Mutating a minibinder against a Nocardioides luti acyl-CoA thioesterase

The minibinder covers the edge and one face of a beta sheet, along with parts of the neighbouring helices, on an acyl-CoA thioesterase from Nocardioides luti. Every structure here, and every gain, loss or lack of change in binding, is computed rather than measured.

Target sequence: MDAMGHVNNVVYFRYFETVRIECFAALGLGPIGKATDVGPILHSTSCRYRIPLTHPDTVTVGARIGEVGEDRFDMTYRVVSHRHGAVAAEGQALVVTFSYSTGTKAPVPDELRTRLLELSD

Starting binder sequence: QILKRKEKYFFQTGGLSVLARMKIEEDDDEIIIRIRILKKRKPGMSKEEFRELVKEFFLPYLKSIYESKGFKFKSVQFIDEGENRFVYRFKKQ

Structure prediction before any mutation:
Amino acid sequence: MDAMGHVNNVVYFRYFETVRIECFAALGLGPIGKATDVGPILHSTSCRYRIPLTHPDTVTVGARIGEVGEDRFDMTYRVVSHRHGAVAAEGQALVVTFSYSTGTKAPVPDELRTRLLELSD
Amino acid sequence: QILKRKEKYFFQTGGLSVLARMKIEEDDDEIIIRIRILKKRKPGMSKEEFRELVKEFFLPYLKSIYESKGFKFKSVQFIDEGENRFVYRFKKQ
Repeated sequence: MDAMGHVNNVVYFRYFETVRIECFAALGLGPIGKATDVGPILHSTSCRYRIPLTHPDTVTVGARIGEVGEDRFDMTYRVVSHRHGAVAAEGQALVVTFSYSTGTKAPVPDELRTRLLELSD
Repeated sequence: QILKRKEKYFFQTGGLSVLARMKIEEDDDEIIIRIRILKKRKPGMSKEEFRELVKEFFLPYLKSIYESKGFKFKSVQFIDEGENRFVYRFKKQ
């Protein structure tokens, strides 16, 4: 909570991270275990603030898969304040698939690509 | 009629964690949202209590999206005897 009694801006990125981690788990996209494994890296993320959140409140955070590229995909987020009955913030992320064994970007694996496309428009 | 299908993941905060998959079917007159609960983190709750709570979780979120597009909430149904499938219906005015 910041000096004005509002939820600190950093907390919105924690909301995005929380839903992103759960989304990855549901997609079978987990931490890199072996040198040849491909995993996700958050390349960039942003937040557009509409309504300051205050305590007490309950928020629902939605995440959606956007465009799926060769070695990356987009996610978008929406934070809805139950107290205000309105969208409090919107966000986005660019996720890059990365091979830790080679230290470079890697193509989105075929099985993951199929699942991501089922989740996108 | 043109159906559009989208899937989204949701996480609820405020003391209850629910991960859900949502399939959305939209045409000119109606939006149908089918929610399947994938994961929940609030033990000690009866099936009935959880069902009511989950219905309340998603409604404000769905209204924020679809009522601004000229649809009005009509109903929510529980689809199975468990606690994991819901269908929301919105209709164009």

Each mutant is made from the current lead, the best design so far, and compared with it. Mutations are always in the binder and carry forward only when the mutant becomes the lead.

Q: How does Ser64 to Ala, in the binder's helix, affect complex formation?

A: Complex formation is predicted to be strongly favoured. Serine only grazes target Arg78, Val80 and Val87, whereas alanine rests against target Val80 and Ala86, a nonpolar patch that probably suits a methyl group better than a hydroxyl. The binder's first strand also appears to slide by one residue: Phe10 takes over from Tyr9 in backbone pairing with target Ala63, while Tyr9 meets target Arg64 and Phe11 meets target Gly62. This mutant becomes the current lead.

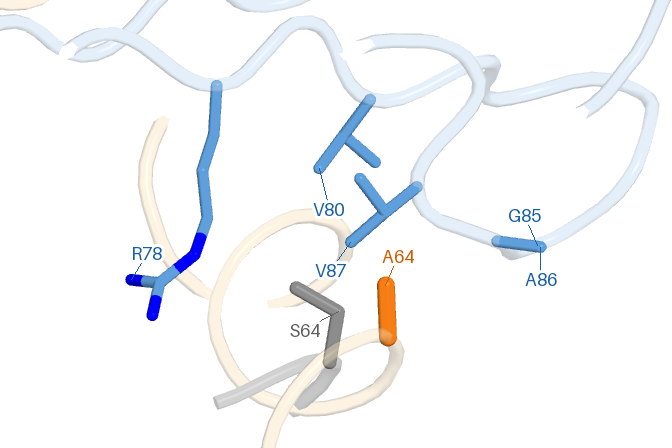
Ser64 to Ala, with the old side chain gray, the new one orange, and target Arg78, Val80, Ala86 and Val87 among the residues in blue. These views use one predicted model apiece and draw its polar contacts as dashes; the discussion ignores those that don't recur across predictions.

Q: Do Pro60 to Ala and Tyr61 to Ala, together in the helix, hurt binding?

A: Yes, predicted binding falls sharply. Proline lies against target His82, and tyrosine spans target Thr60, Gly62, Arg78 and Val80. Without them, the binder cannot be placed reliably. Losing the broad aromatic ring is a plausible cause, but neither mutation is tested alone.

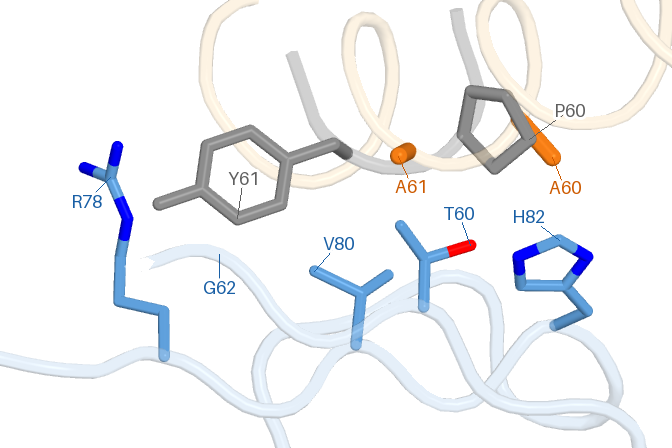
Pro60 to Ala and Tyr61 to Ala, with target Thr60, Gly62, Arg78, Val80 and His82.

Q: Is Glu7 to Pro in the first strand, with Ile65 to Glu in the helix, worth pursuing?

A: No, it is predicted to bind worse. Glu7's salt bridge with target Arg64 disappears, and proline only brushes target Leu119 and Ser120. Glu65 trades packing on target Arg78 for a salt bridge. Binder Ser17 gains a hydrogen bond to target Glu22, while binder Thr13 loses one to target Val59. Proline lacks a backbone NH and may unsettle the strand, though either mutation could be responsible.

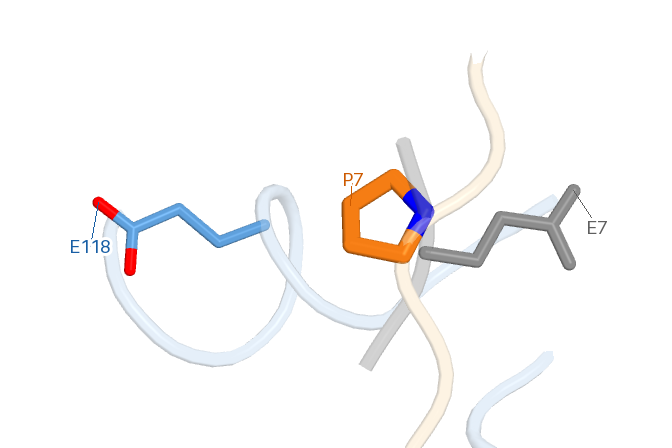
Glu7 to Pro near target Glu118, with the old binder laid onto the new pose.

Q: What does Phe10 to Thr, in the first strand, do to complex formation?

A: It is predicted to have little effect. The ring contacts target Glu22, Cys23, Ala26 and Leu119, whereas threonine contacts target Val19 and Glu22. Backbone pairing with target Ala63 survives. Binder Leu19 picks up target Ala26, perhaps compensating, although binder Thr13 loses its bond to target Val59.

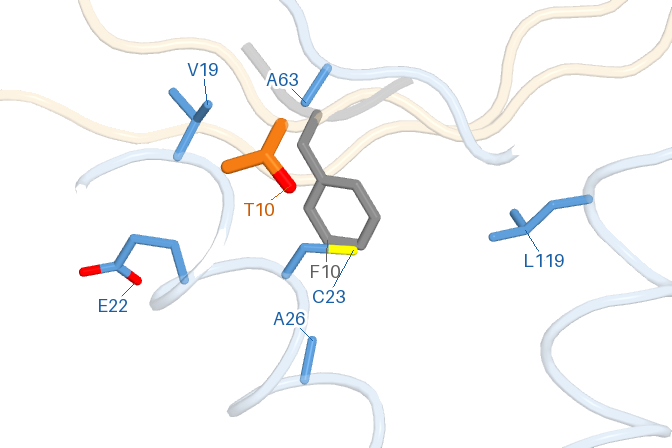
Phe10 to Thr, with target Val19, Glu22, Cys23, Ala26, Ala63 and Leu119.

Q: Does Phe57 to Thr, in the helix, hurt binding?

A: No, modelled binding is essentially unchanged. Phenylalanine only skims target Thr60, and the mutant makes a backbone hydrogen bond to it, so the ring seems to contribute little in this lead.

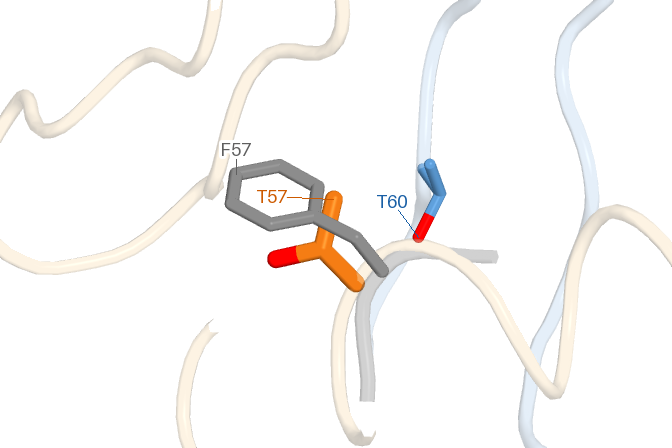
Phe57 to Thr beside target Thr60.

Q: Is the helix mutant Ala64 to Ile worth pursuing?

A: No, it is expected to bind worse. Isoleucine keeps target Val80 and Ala86 and adds Gly85, but binder Glu7 loses its salt bridge to target Arg64, and binder Thr13 its bond to target Val59. The extra bulk may push the binder out of position.

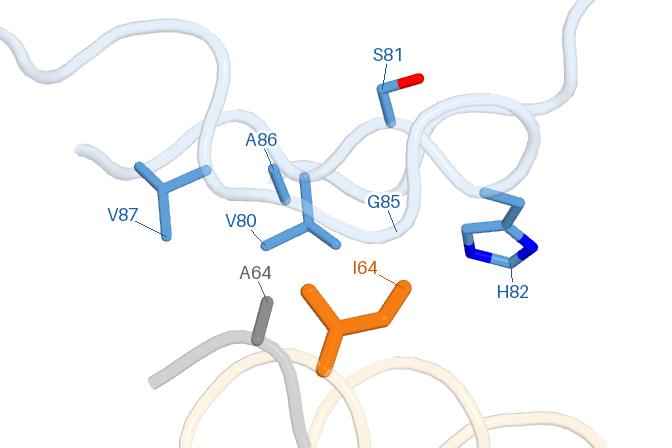
Ala64 to Ile, with target Val80, Gly85 and Ala86.

Q: How does Gln12 to Ala, in the first strand, affect complex formation?

A: The prediction stays about the same. Contact with target Thr18 goes, but the backbone hydrogen bond to target Val61, which needs no particular side chain, remains. Elsewhere, binder Lys39 reaches target Ala26, and binder Glu7 loses its salt bridge.

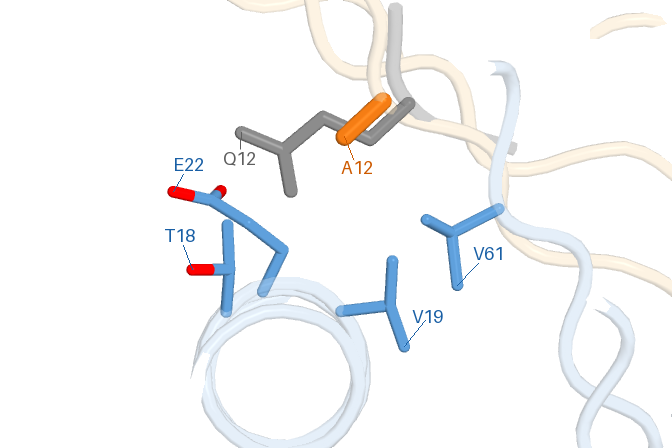
Gln12 to Ala, with target Thr18, Val19, Glu22 and Val61.

Q: Do Lys8 to His in the first strand and Pro60 to Val in the helix hurt binding?

A: No, together they are predicted to help. Histidine keeps lysine's contact with target Leu119 but not Ser120, and valine sits against target His82 as proline does. Binder Lys39 gains target Ala26 but nears the like-charged target Arg115, and binder Glu7 loses its salt bridge. These contacts do not explain the gain, and neither mutation can be credited alone. Both enter the current lead.

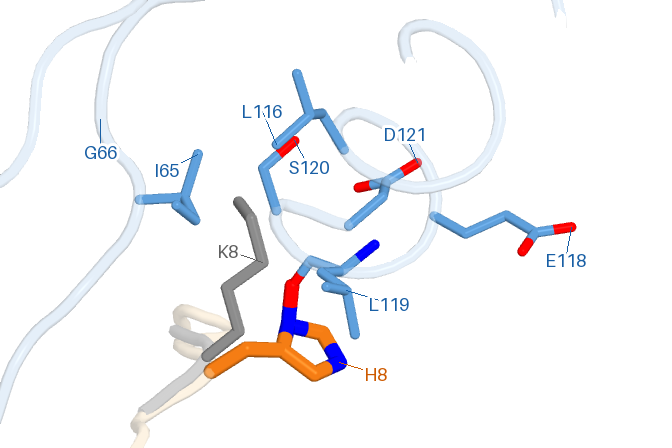
Lys8 to His, with target Glu118, Leu119 and Ser120.

Q: Is Thr13 to His, in the first strand, worth pursuing?

A: Yes, it is predicted to bind better. Threonine bonds to the backbone of target Val59 and leans on target Thr60. Histidine instead hydrogen bonds to Thr60, perhaps aided by its longer reach. Binder Lys39 stops packing against target Ala26 and leaves target Arg115, which may ease repulsion. His13 joins the current lead.

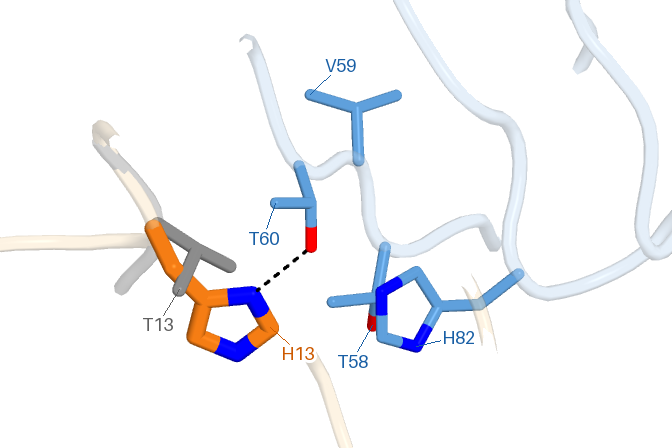
Thr13 to His, with target Thr58, Val59, Thr60 and His82.

Q: What does Phe10 to Ile do to complex formation?

A: Complex formation is predicted to be strongly disfavoured. In this lead the ring nestles among target Cys23, Ile65 and Leu119, of which isoleucine retains only Cys23. Pairing with target Ala63 persists, and binder His8 gains hydrogen bonds to the backbone of target Glu118 and Leu119, but binder Gln12 loses target Val19. Poorer filling may matter, yet the smaller threonine is tolerated in an earlier lead, so size alone is no explanation.

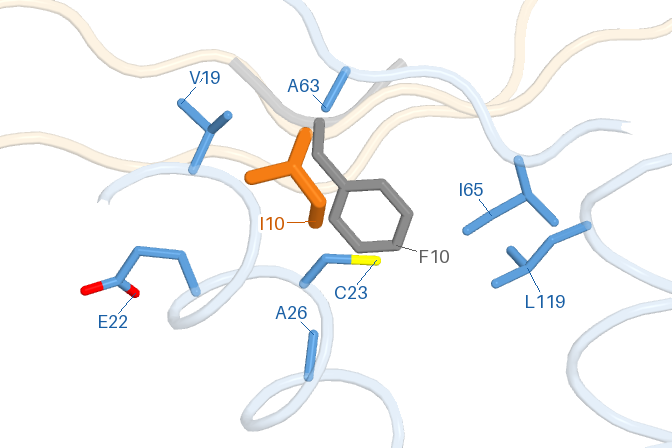
Phe10 to Ile, with target Cys23, Ala63, Ile65 and Leu119.

Q: Does Lys39 to Arg, in the third strand, hurt binding?

A: No, computed binding hardly changes. Lysine's hydrogen bond to the backbone of target Ala26 gives way to packing against that residue. Both side chains are long and positive, and the trade appears even.

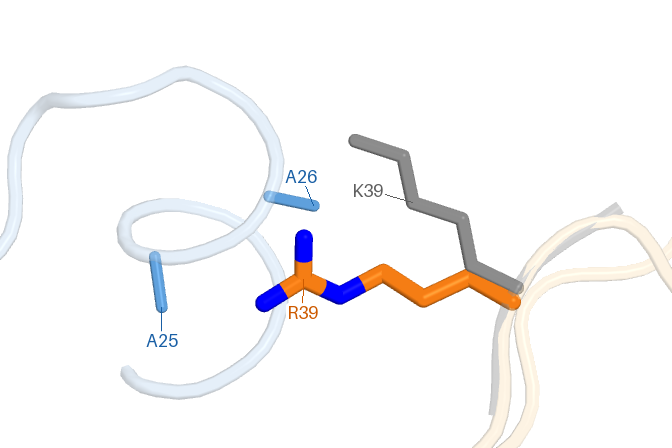
Lys39 to Arg beside target Ala25 and Ala26.

Q: Is the helix mutant Phe57 to His worth pursuing?

A: No, it is predicted to bind far worse. Phenylalanine now rests on target Thr60, whereas histidine goes to target Thr58 and His82, and the binder shifts. Binder Tyr9 loses target Arg64 and Arg78, and binder Phe10 loses target Cys23. New contacts from binder Lys6 to target Glu118 and Leu119 evidently do not compensate.

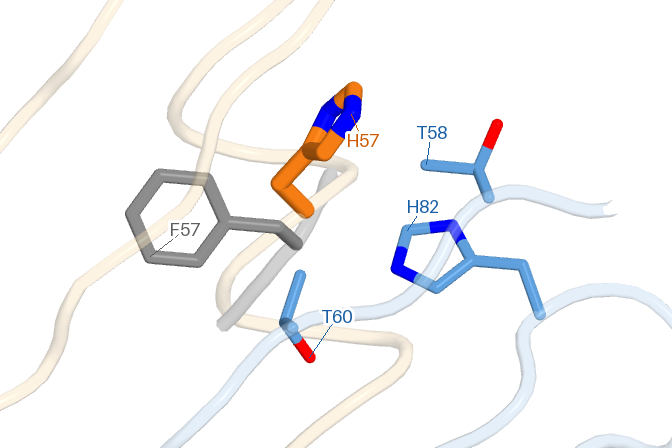
Phe57 to His, with target Thr58, Thr60 and His82.

Q: How does Gln12 to Arg affect complex formation?

A: It is predicted to leave it essentially unaffected. Arginine gives up target Thr18, keeps target Val19 and the backbone bond to target Val61, and adds a salt bridge with target Glu22. As with alanine, the backbone seems to matter more than the side chain.

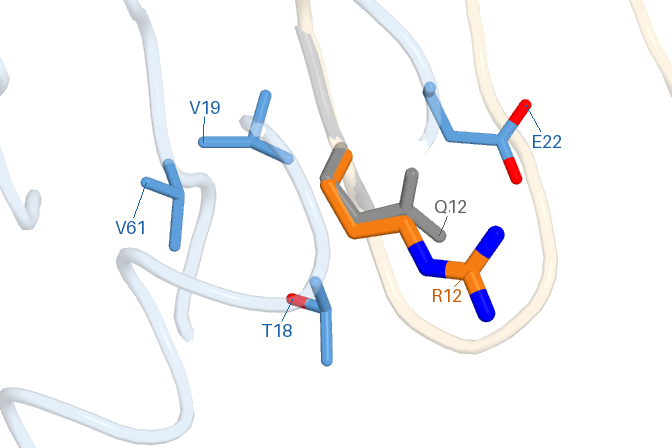
Gln12 to Arg, with target Thr18, Val19, Glu22 and Val61.

Q: Does Val60 to Gln, in the helix, hurt binding?

A: No, predicted binding stays level. Both residues lie against target His82, suggesting that this contact accepts polar and nonpolar partners.

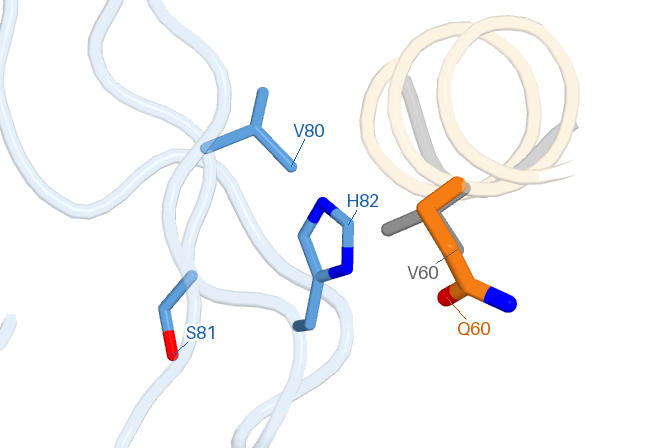
Val60 to Gln, with target Val80, Ser81 and His82.

Q: Is Phe11 to Ile in the first strand, with Val60 to Ser in the helix, worth pursuing?

A: No, it is expected to bind much worse. Phenylalanine covers target Gly62, which isoleucine scarcely reaches, while serine keeps valine's contact with target His82. Binder Phe10 and Arg41 gain packing on target Ala26 and Glu22, respectively. Glycine leaves a hollow that a ring can fill, making position 11 the likelier cause, though the pair is not separated.

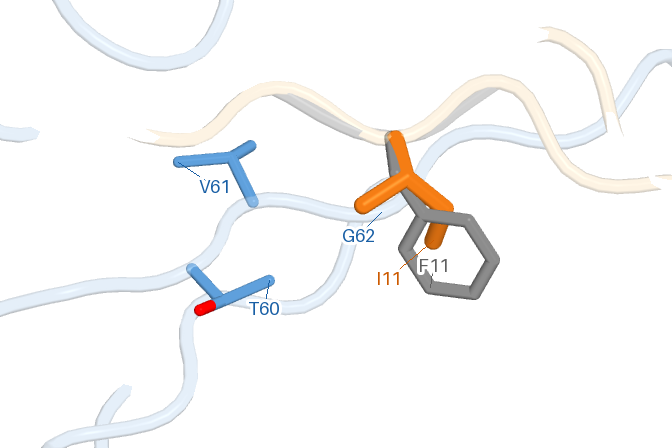
Phe11 to Ile, with target Thr60, Val61 and Gly62.

Q: What does Phe57 to Tyr do to complex formation?

A: It is predicted to disfavour it strongly. Like histidine, tyrosine leaves target Thr60 for Thr58 and His82. The binder shifts, with the same losses at its Tyr9 and Phe10 and the same gains at its Lys6. Since threonine is tolerated in an earlier lead, the trouble may be a polar ring rather than polarity itself.

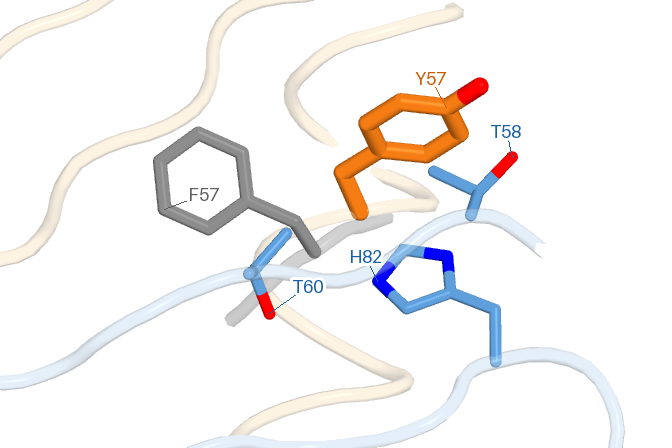
Phe57 to Tyr, with target Thr58, Thr60 and His82.

Q: Do Phe10 to Trp in the first strand and Arg41 to Ala in the third hurt binding?

A: Yes, modelled binding drops greatly. Tryptophan keeps target Cys23, Leu119 and the Ala63 pairing but exchanges target Ile65 for Ala26. Alanine removes the salt bridge with target Glu22 and makes no lasting contact, and binder Glu7 comes off target Arg64. The larger ring, the lost charge or both could be responsible.

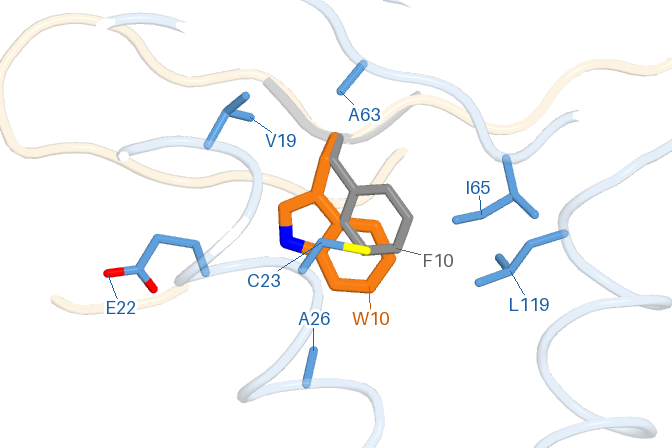
Phe10 to Trp, with target Cys23, Ala26, Ala63, Ile65 and Leu119.

The best design carries Lys8 to His, Thr13 to His, Pro60 to Val and Ser64 to Ala. It is predicted to bind far better than the starting binder, with a confidently modelled interface.

Final binder sequence: QILKRKEHYFFQHGGLSVLARMKIEEDDDEIIIRIRILKKRKPGMSKEEFRELVKEFFLVYLKAIYESKGFKFKSVQFIDEGENRFVYRFKKQ

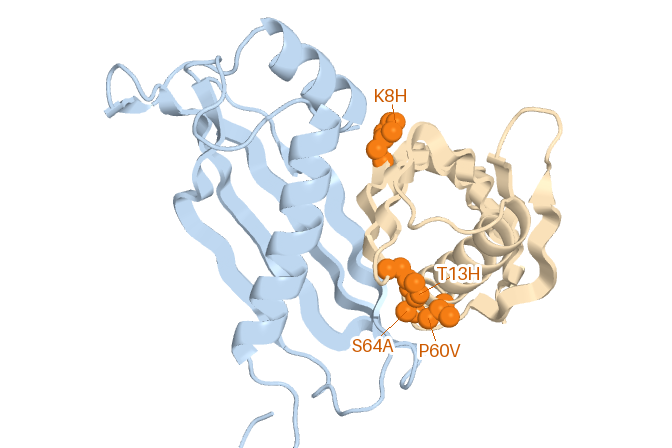
The final complex, with the target pale blue, the binder pale orange and the side chains that differ from the start as orange spheres.

The predictions favour a binder strand that pairs with the target's sheet edge, joining the backbones of binder positions 10 and 12 to target Ala63 and Val61. Along it, they favour Phe10 among target Cys23, Ile65 and Leu119, probably a ring at 11 over target Gly62, and histidine at 13 bonding to target Thr60. In the binder's helix, they favour small, nonpolar Ala64 against target Val80 and Ala86. Binder Tyr61 across the sheet and Arg41 opposite target Glu22 look worth keeping, as does His8, though that evidence comes from paired mutations.

Binder positions 12, 39 and 60 tolerate some variation. The predictions argue against isoleucine at 10 or 64, histidine or tyrosine at 57 and, less certainly, proline in the pairing strand.